# Tuning a minibinder against Snakin-2

An arginine stands on a helix of Snakin-2, a plant antimicrobial peptide, and meets a glutamate and an aspartate from the 90-residue helical minibinder that serves as our starting design.

Target sequence: MAVRAFLVLSLLLLSFTYEVSNVEGGVDCDGLCGVRCGAHSRPNVCMRACGTCCVRCGCVPPGTSGNREMCGRCYTDMTTHANKTKCP

Starting binder: PSPSDTDEELPPVYAAFFEELMDDYLRRNGKSPQSASEKELKEAAAEPMFELRDEIHRELGVPEPGEEDNNEFHDIISDLTVLYLARKRQ

Predicted starting complex, target first:
Amino acid sequence: MAVRAFLVLSLLLLSFTYEVSNVEGGVDCDGLCGVRCGAHSRPNVCMRACGTCCVRCGCVPPGTSGNREMCGRCYTDMTTHANKTKCP
Amino acid sequence: PSPSDTDEELPPVYAAFFEELMDDYLRRNGKSPQSASEKELKEAAAEPMFELRDEIHRELGVPEPGEEDNNEFHDIISDLTVLYLARKRQ
């Protein structure tokens, strides 16, 4: 009785621990966009655009500017309603 | 400086209204976040969201928005739609 309950509980805990240990989230868009937009003249606009681009493309370029090509054409080619470059 | 030069945070009422609007849309149309397209949600949201903005602007005495302000509001609706679907599909 006690040995079987301990074994089952141990297996459940091991499964939970394994799942937690292996849960590495996707891209941290809020954190990455915070860094990306840190020097932007309109940070709230930057954060909204960066958030959308990060969700759609799974990537935010390093630094506060440049390197957009490192996130691929999804990031470089996305446009606003007025057909301007969207992704910071 | 023009109004378009400001970096105003989006008033929370827009995001709250958008969420309720989209939840109602999905329910009324028998759709789930997985079955609904970004395009259809954005199209369904546009008129009610602009009506809300117009009402708020009238209450606050805000000058009539220009073309650039309208383009930005379309982008806000698009961004809200993308982020709504991302949250609901998790």
């Amino acid at each position: 009785m006690a040995v079987r309950a301990f074994l089952v509980l141990s297996l459940l805990l091991l499964s939970f621990t394994y799942e937690v240990s292996n849960v590495e989230g996707g891209v941290d868009c809020d954190g990455l966009c915070g860094v990306r937009c840190g020097a932007h003249s309109r940070p709230n606009v930057c954060m909204r655009a960066c958030g959308t681009c990060c969700v759609r493309c799974g990537c935010v370029p390093p630094g506060t500017s440049g390197n957009r090509e490192m996130c691929g054409r999804c990031y470089t080619d996305m446009t606003t309603h007025a057909n301007k470059t969207k992704c910071p | 400086p023009s109004p378009s030069d400001t970096d105003e945070e989006l008033p929370p009422v827009y995001a709250a209204f958008f969420e309720e609007l989209m939840d109602d849309y999905l329910r009324r149309n028998g759709k789930s976040p997985q079955s609904a397209s970004e395009k259809e949600l954005k199209e369904a949201a546009a008129e009610p969201m602009f009506e809300l903005r117009d009402e708020i602007h009238r209450e606050l005495g805000v000058p009539e928005p220009g073309e650039e302000d309208n383009n930005e509001f379309h982008d806000i609706i698009s961004d809200l739609t993308v982020l709504y679907l991302a949250r609901k599909r998790q």

All structures and outcomes here are model predictions, untested by experiment. Each mutant carries a pair of binder mutations and is compared with the current lead, initially the starting design.

## The binder's first and third helices

The first mutant combines Asp7→Ser with Ala86→Lys. Asp7 rests against target residues Arg42, Pro43 and Asn44 and hydrogen-bonds to Asn44 and Val45, while Ala86 touches the target's Val55. The mutant underperforms in silico. The pose shifts and Ser7 holds no lasting contact, although Lys86 still reaches Val55. Losing the aspartate's hydrogen bonds may contribute.

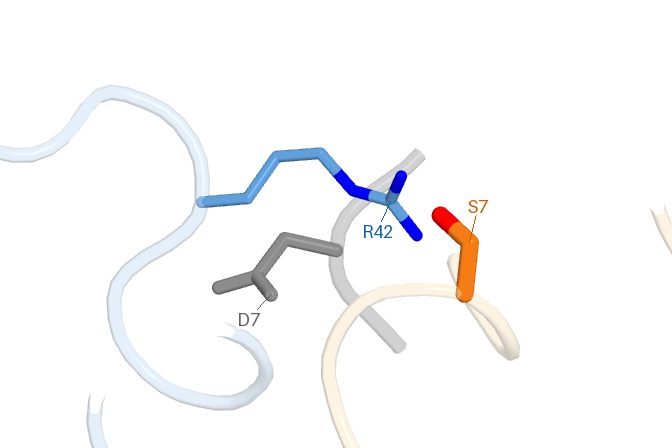
Asp7→Ser near target Arg42, with the old binder overlaid on the new pose; the old side chain is gray, the new one orange and target residues blue. The close-ups each come from a single predicted structure, whose polar contacts are dashed; the text follows the consensus of the predictions, so the two can differ.

Next come Asp79→Phe and Ala86→Phe, the latter again beside target Val55. Asp79 lies against the target's Arg48, hydrogen-bonds to its Thr52 and forms a salt bridge with its Lys86. This pair underperforms by a wide margin, and no reliable binding arrangement emerges. A bulky, uncharged ring is probably a poor substitute for a carboxylate among basic residues.

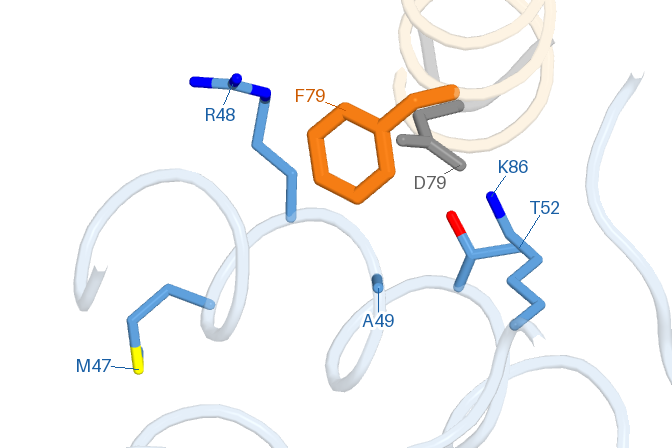
Asp79→Phe overlaid on the earlier pose, with target Arg48, Thr52 and Lys86.

Asn71→Gln and His74→Leu alter residues that lean on the target's His81, with Asn71 also touching its Ala82. Performance is about level. Both replacements keep those contacts as the pose shifts, suggesting that this loop accepts varied side chains.

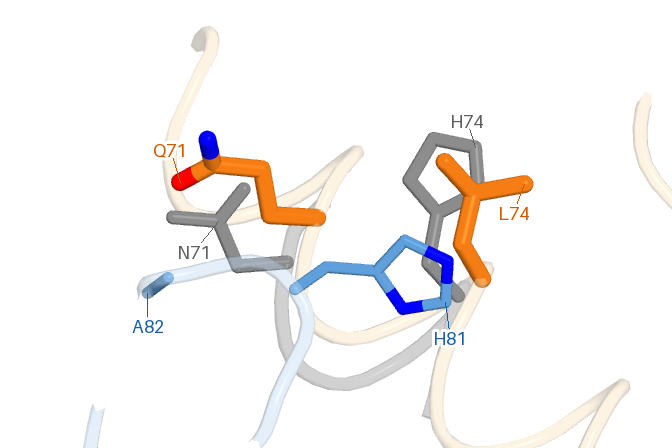
Asn71→Gln and His74→Leu beside target His81 and Ala82.

Pro11→Phe and Ala15→Gly change first-helix residues with no stable hold on the target. The mutant outperforms the current lead in silico, and both mutations carry forward. Phe11 settles against target Arg48, while Gly15 makes no firm contact. In the shifted pose, binder Asp5 pairs with target Arg42 and binder Glu8 with Arg48, as Asp7 loses part of its grip. An aromatic ring is a good partner for arginine, though the gain cannot be assigned to Phe11 alone.

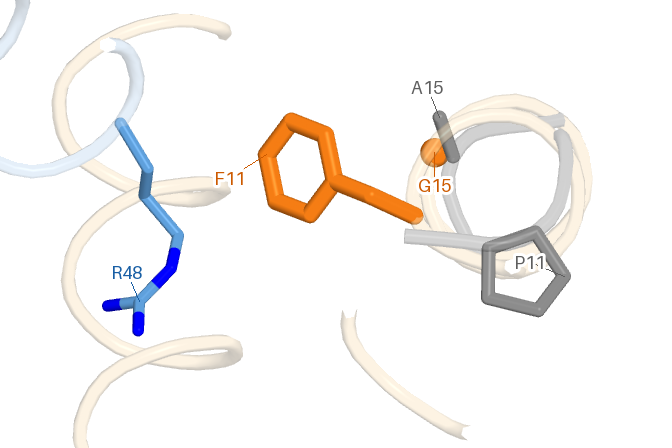
Pro11→Phe and Ala15→Gly with target Arg48, the old binder overlaid on the new pose.

## Along the target's Arg48 helix

Asn71→His, at target His81 and Ala82, is paired with Asp79→Trp, which replaces an aspartate now bridging both Arg48 and Lys86 of the target. The result is severe underperformance, with no trustworthy pose. As with phenylalanine, added bulk and lost charge at position 79 are likely culprits.

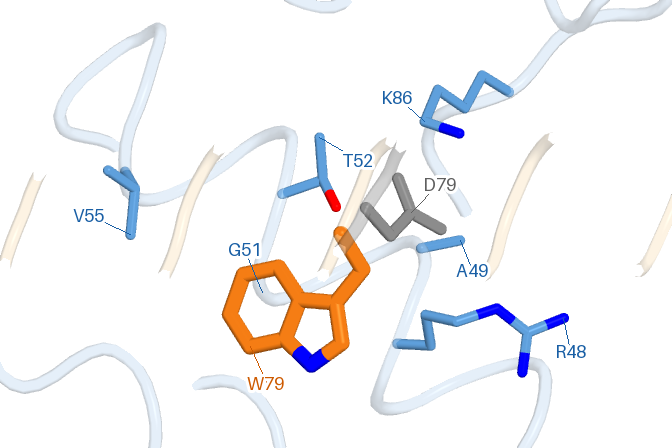
Asp79→Trp among target Arg48, Thr52, Val55 and Lys86.

In Ala16→Val and Val82→Ile, the alanine has no regular target partner, whereas Val82 sits against the target's Thr52, Val55 and Arg56. This combination outperforms in silico and becomes the current lead. Val16 reaches target Leu14, Ser15 and Tyr18. Ile82 retains Thr52 and Arg56, and neighboring binder Leu83 takes up Val55. Slightly larger hydrophobic side chains plausibly fill both patches better, but their contributions are not separated.

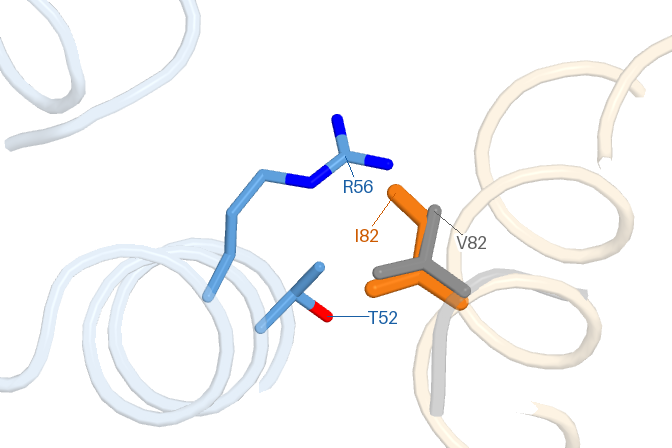
Val82→Ile against target Thr52 and Arg56, the old binder overlaid on the new pose.

Gly15→Met changes a residue that grazes target Tyr18, and Asp79→Asn neutralizes the partner of target Arg48 and Lys86. The mutant heavily underperforms. Met15 finds no partner. Asn79 hydrogen-bonds to Lys86 but loses the salt bridges and the hydrogen bond to target Thr52, so matching the aspartate's shape appears insufficient.

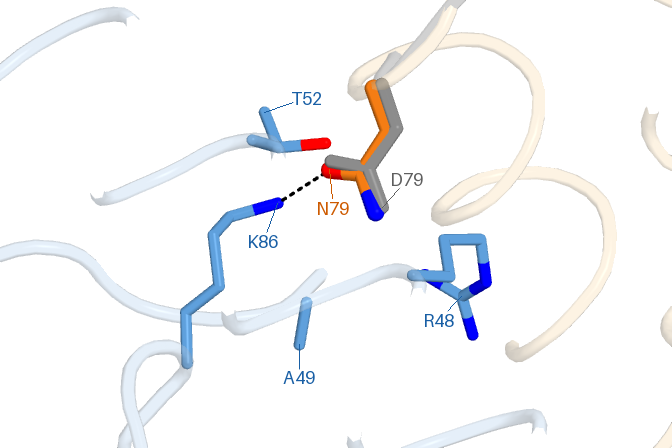
Asp79→Asn with target Arg48, Thr52 and Lys86.

Arg58→Asp removes a positive charge near the target's Arg4, while Asp79→Glu lengthens the acid between its Arg48 and Lys86. In silico, the pair underperforms sharply. Asp58 makes no lasting contact. Glu79 preserves the salt bridges but not the hydrogen bond to target Thr52, hinting that reach matters as well as charge.

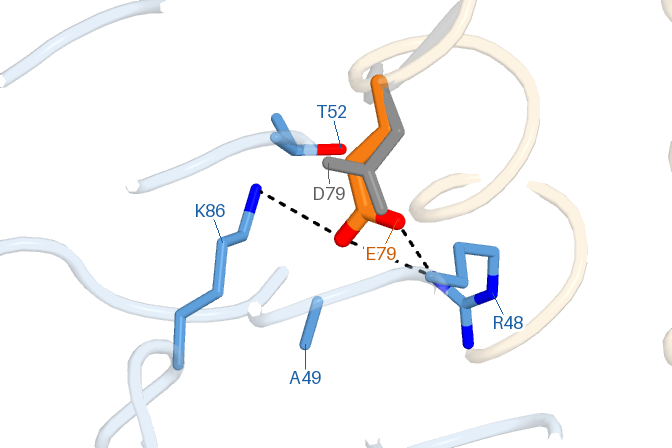
Asp79→Glu amid target Arg48, Thr52 and Lys86.

## The target's His81 loop and Tyr18 patch

Phe17→Met replaces a ring that brushes target Leu11. Its companion, Asp75→Glu, extends a residue that touches target Thr80 and hydrogen-bonds to the backbone of target His81. A large drop in computed performance follows. Met17 still brushes Leu11, and Glu75 keeps the old interactions while adding a hydrogen bond to the His81 side chain and a salt bridge to target Lys86. Binder Asn71 leaves His81, but the contacts do not explain so large a loss.

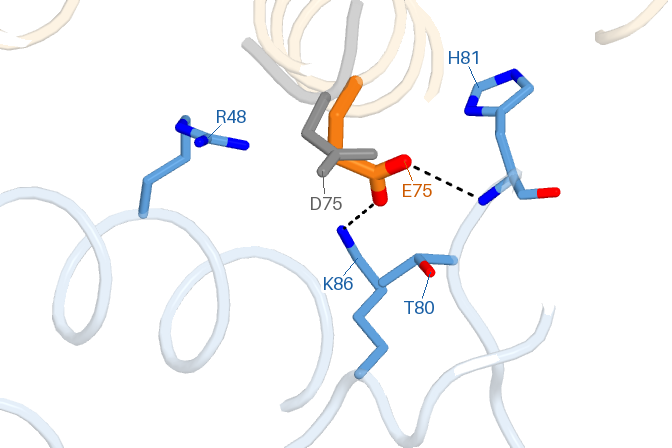
Asp75→Glu near target Thr80, His81 and Lys86.

Ser4→Leu, at the fringe of target Arg42, accompanies Asp75→Gly, which removes the side chain facing target Thr80 and His81. This mutant also underperforms greatly. Leu4 stays peripheral, and Gly75 gives up the loop contacts for a backbone hydrogen bond to target Arg48. Losing that attachment may be costly, and glycine also tends to destabilize helices.

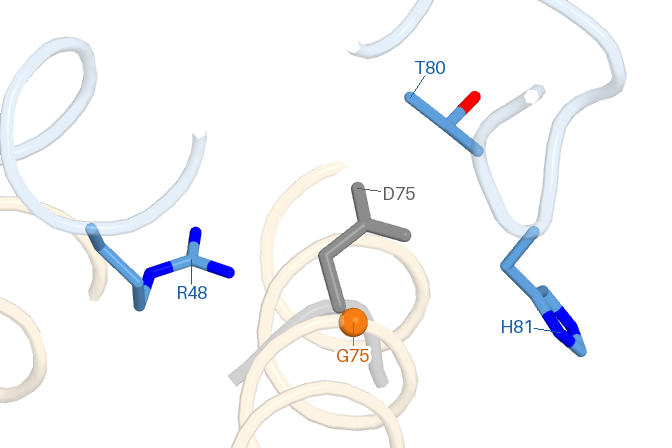
Asp75→Gly with target Arg48, Thr80 and His81.

Glu19→Arg reverses a charge that only skims target Tyr18, and Asp79→Glu revisits the site formed by target Arg48, Thr52 and Lys86. The mutant falls far short of the current lead. Arg19 remains marginal, and Glu79 again keeps the salt bridges without the Thr52 hydrogen bond. Seeing this with a different companion mutation strengthens the case against the longer acid.

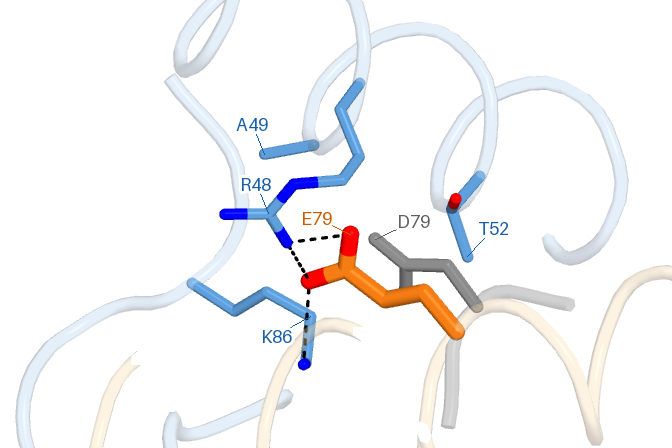
Asp79→Glu beside target Arg48, Thr52 and Lys86.

Val16→Ser puts a polar group where valine meets target Leu14, Ser15 and Tyr18, while His74→Leu changes a neighbor of target His81. Little changes in silico. Ser16 touches Leu14 and hydrogen-bonds to its backbone, perhaps offsetting the lost packing, and Leu74 stays against His81.

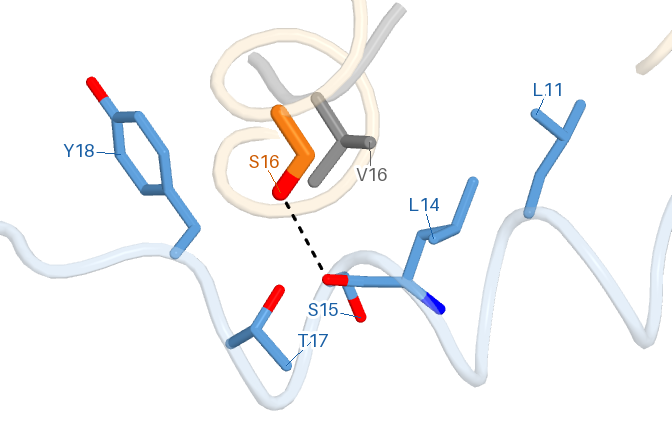
Val16→Ser near target Leu14, Ser15 and Tyr18.

## Charged flanks and the target's N-terminal helix

Glu8→Ile and Glu38→Tyr each replace an acid. Glu8 touches target Val45 and pairs with target Arg48, and Glu38 pairs with target Arg56. Together the mutations underperform. Ile8 lies against the target's Asn44 and Val45, while Tyr38 has no stable contact. The new packing apparently cannot repay the lost salt bridges, though either loss could dominate.

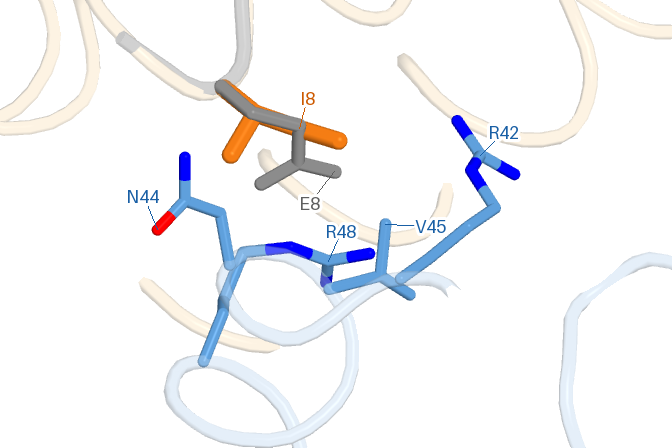
Glu8→Ile among target Asn44, Val45 and Arg48.

Val13→Met alters a contact with target Leu11 and Leu12, and Phe17→Val shrinks the residue at the edge of Leu11. The mutant roughly matches the current lead. Neither replacement stays in contact with the target, so these positions seem to contribute little.

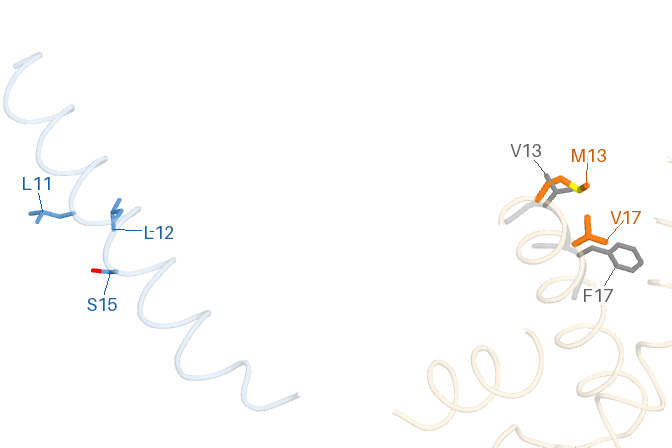
Val13→Met and Phe17→Val opposite target Leu11, Leu12 and Ser15.

Gly15→Ala and Ile82→Val restore starting residues, where glycine grazes target Tyr18 and isoleucine meets target Thr52 and Arg56. The computed outcome is essentially unchanged. Ala15 rests on Tyr18, and Val82 keeps both partners. This suggests that Phe11 and Val16 mattered more in the earlier gains, although opposing effects could be cancelling here.

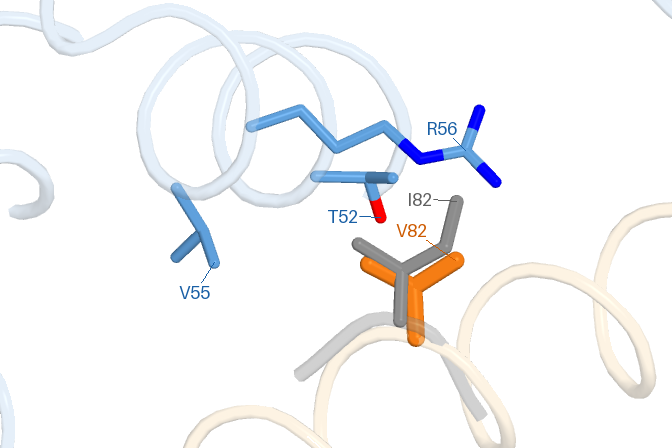
Ile82→Val by target Thr52, Val55 and Arg56.

Arg28→Glu and Glu59→Arg are both charge reversals. Arg28 has no consistent target contact, and Glu59 lightly touches the target's Met1, Arg4 and Ala5. The pair neither outperforms nor underperforms. Both new residues stay clear of the target, which probably explains the tolerance.

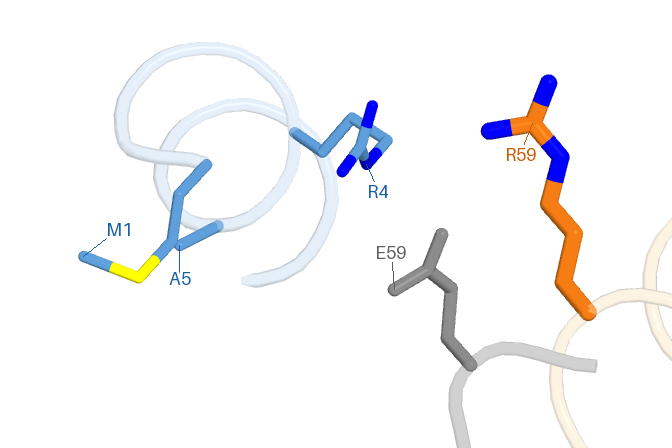
Glu59→Arg near target Met1, Arg4 and Ala5.

Val13→Ile enlarges the residue against target Leu11 and Leu12, and Arg58→Tyr removes the like charge near target Arg4. Performance holds about even. Ile13 additionally reaches target Ser15, while Tyr58 makes no persistent contact. Neither the extra packing nor the relief of repulsion seems to count for much.

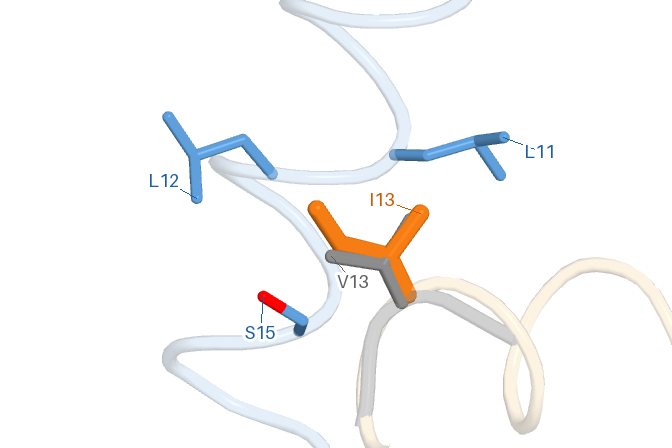
Val13→Ile with target Leu11, Leu12 and Ser15.

## The target's basic cluster

Glu38→Asp shortens the partner of target Arg56, and Asp79→Tyr places a ring among target Arg48, Thr52 and Lys86. The mutant underperforms substantially. Asp38 keeps its salt bridge. Tyr79 touches the target's Arg48, Gly51 and Thr52 and hydrogen-bonds to its Asn22, but forms no salt bridges. Binder Phe11, Ile82 and Leu83 also lose contacts, consistent with the ring disturbing its surroundings.

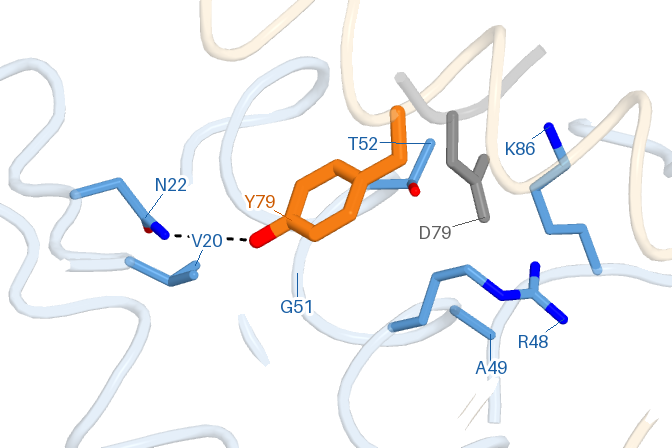
Asp79→Tyr with target Asn22, Arg48, Gly51, Thr52 and Lys86.

Glu72→Asp shortens the acid paired with target Arg42, while Asp79→Asn takes away the charge facing target Arg48 and Lys86. In silico, this mutant trails far behind. Asp72 no longer holds Arg42. Asn79 hydrogen-bonds to both target Thr52 and Lys86 this time, suggesting that hydrogen bonds cannot replace the charge, although the lost Arg42 bridge may share the blame.

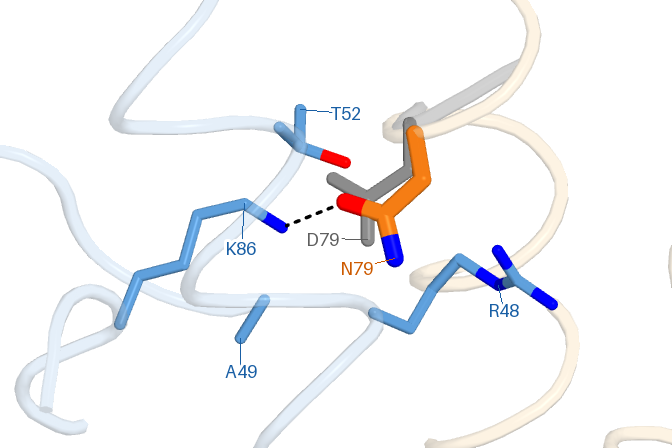
Asp79→Asn facing target Arg48, Thr52 and Lys86.

## What Snakin-2 asks of a binder

The best design overall carries Pro11→Phe, Ala15→Gly, Ala16→Val and Val82→Ile. It far outperforms the starting design in silico, with a confidently predicted interface.

Final binder: PSPSDTDEELFPVYGVFFEELMDDYLRRNGKSPQSASEKELKEAAAEPMFELRDEIHRELGVPEPGEEDNNEFHDIISDLTILYLARKRQ

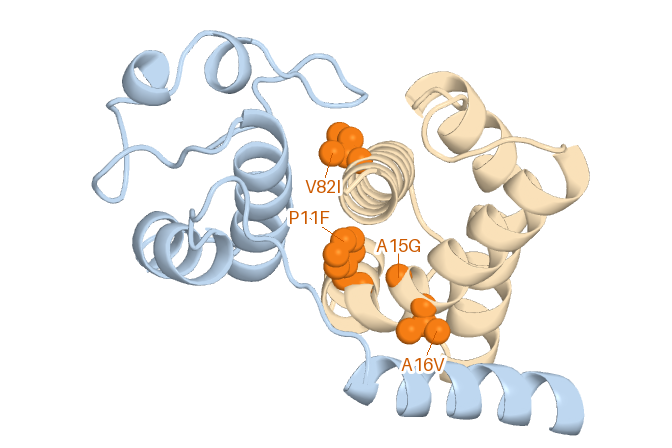
The final complex, with the target pale blue, the binder pale orange and side chains that differ from the start as orange spheres.

The predictions favor short acids at the center of the interface. Binder Asp79 pairs with target Arg48 and Lys86 while hydrogen-bonding to Thr52, and binder Asp75 holds the target's His81 loop. Every mutant that changes either aspartate fares much worse, although each also carries another mutation.

Around that center, the models favor an aromatic ring at binder position 11 against target Arg48, and acids at binder positions 5, 8, 38 and 72 facing the target's arginines. Valine or isoleucine suits binder position 82, and a small side chain such as valine or serine suits position 16. Binder positions 13, 58, 59 and 74 appear more forgiving.

The changes to avoid, by these predictions, are neutralizing or lengthening either central aspartate, placing a ring at position 79, and trading the flanking salt bridges for hydrophobic contact.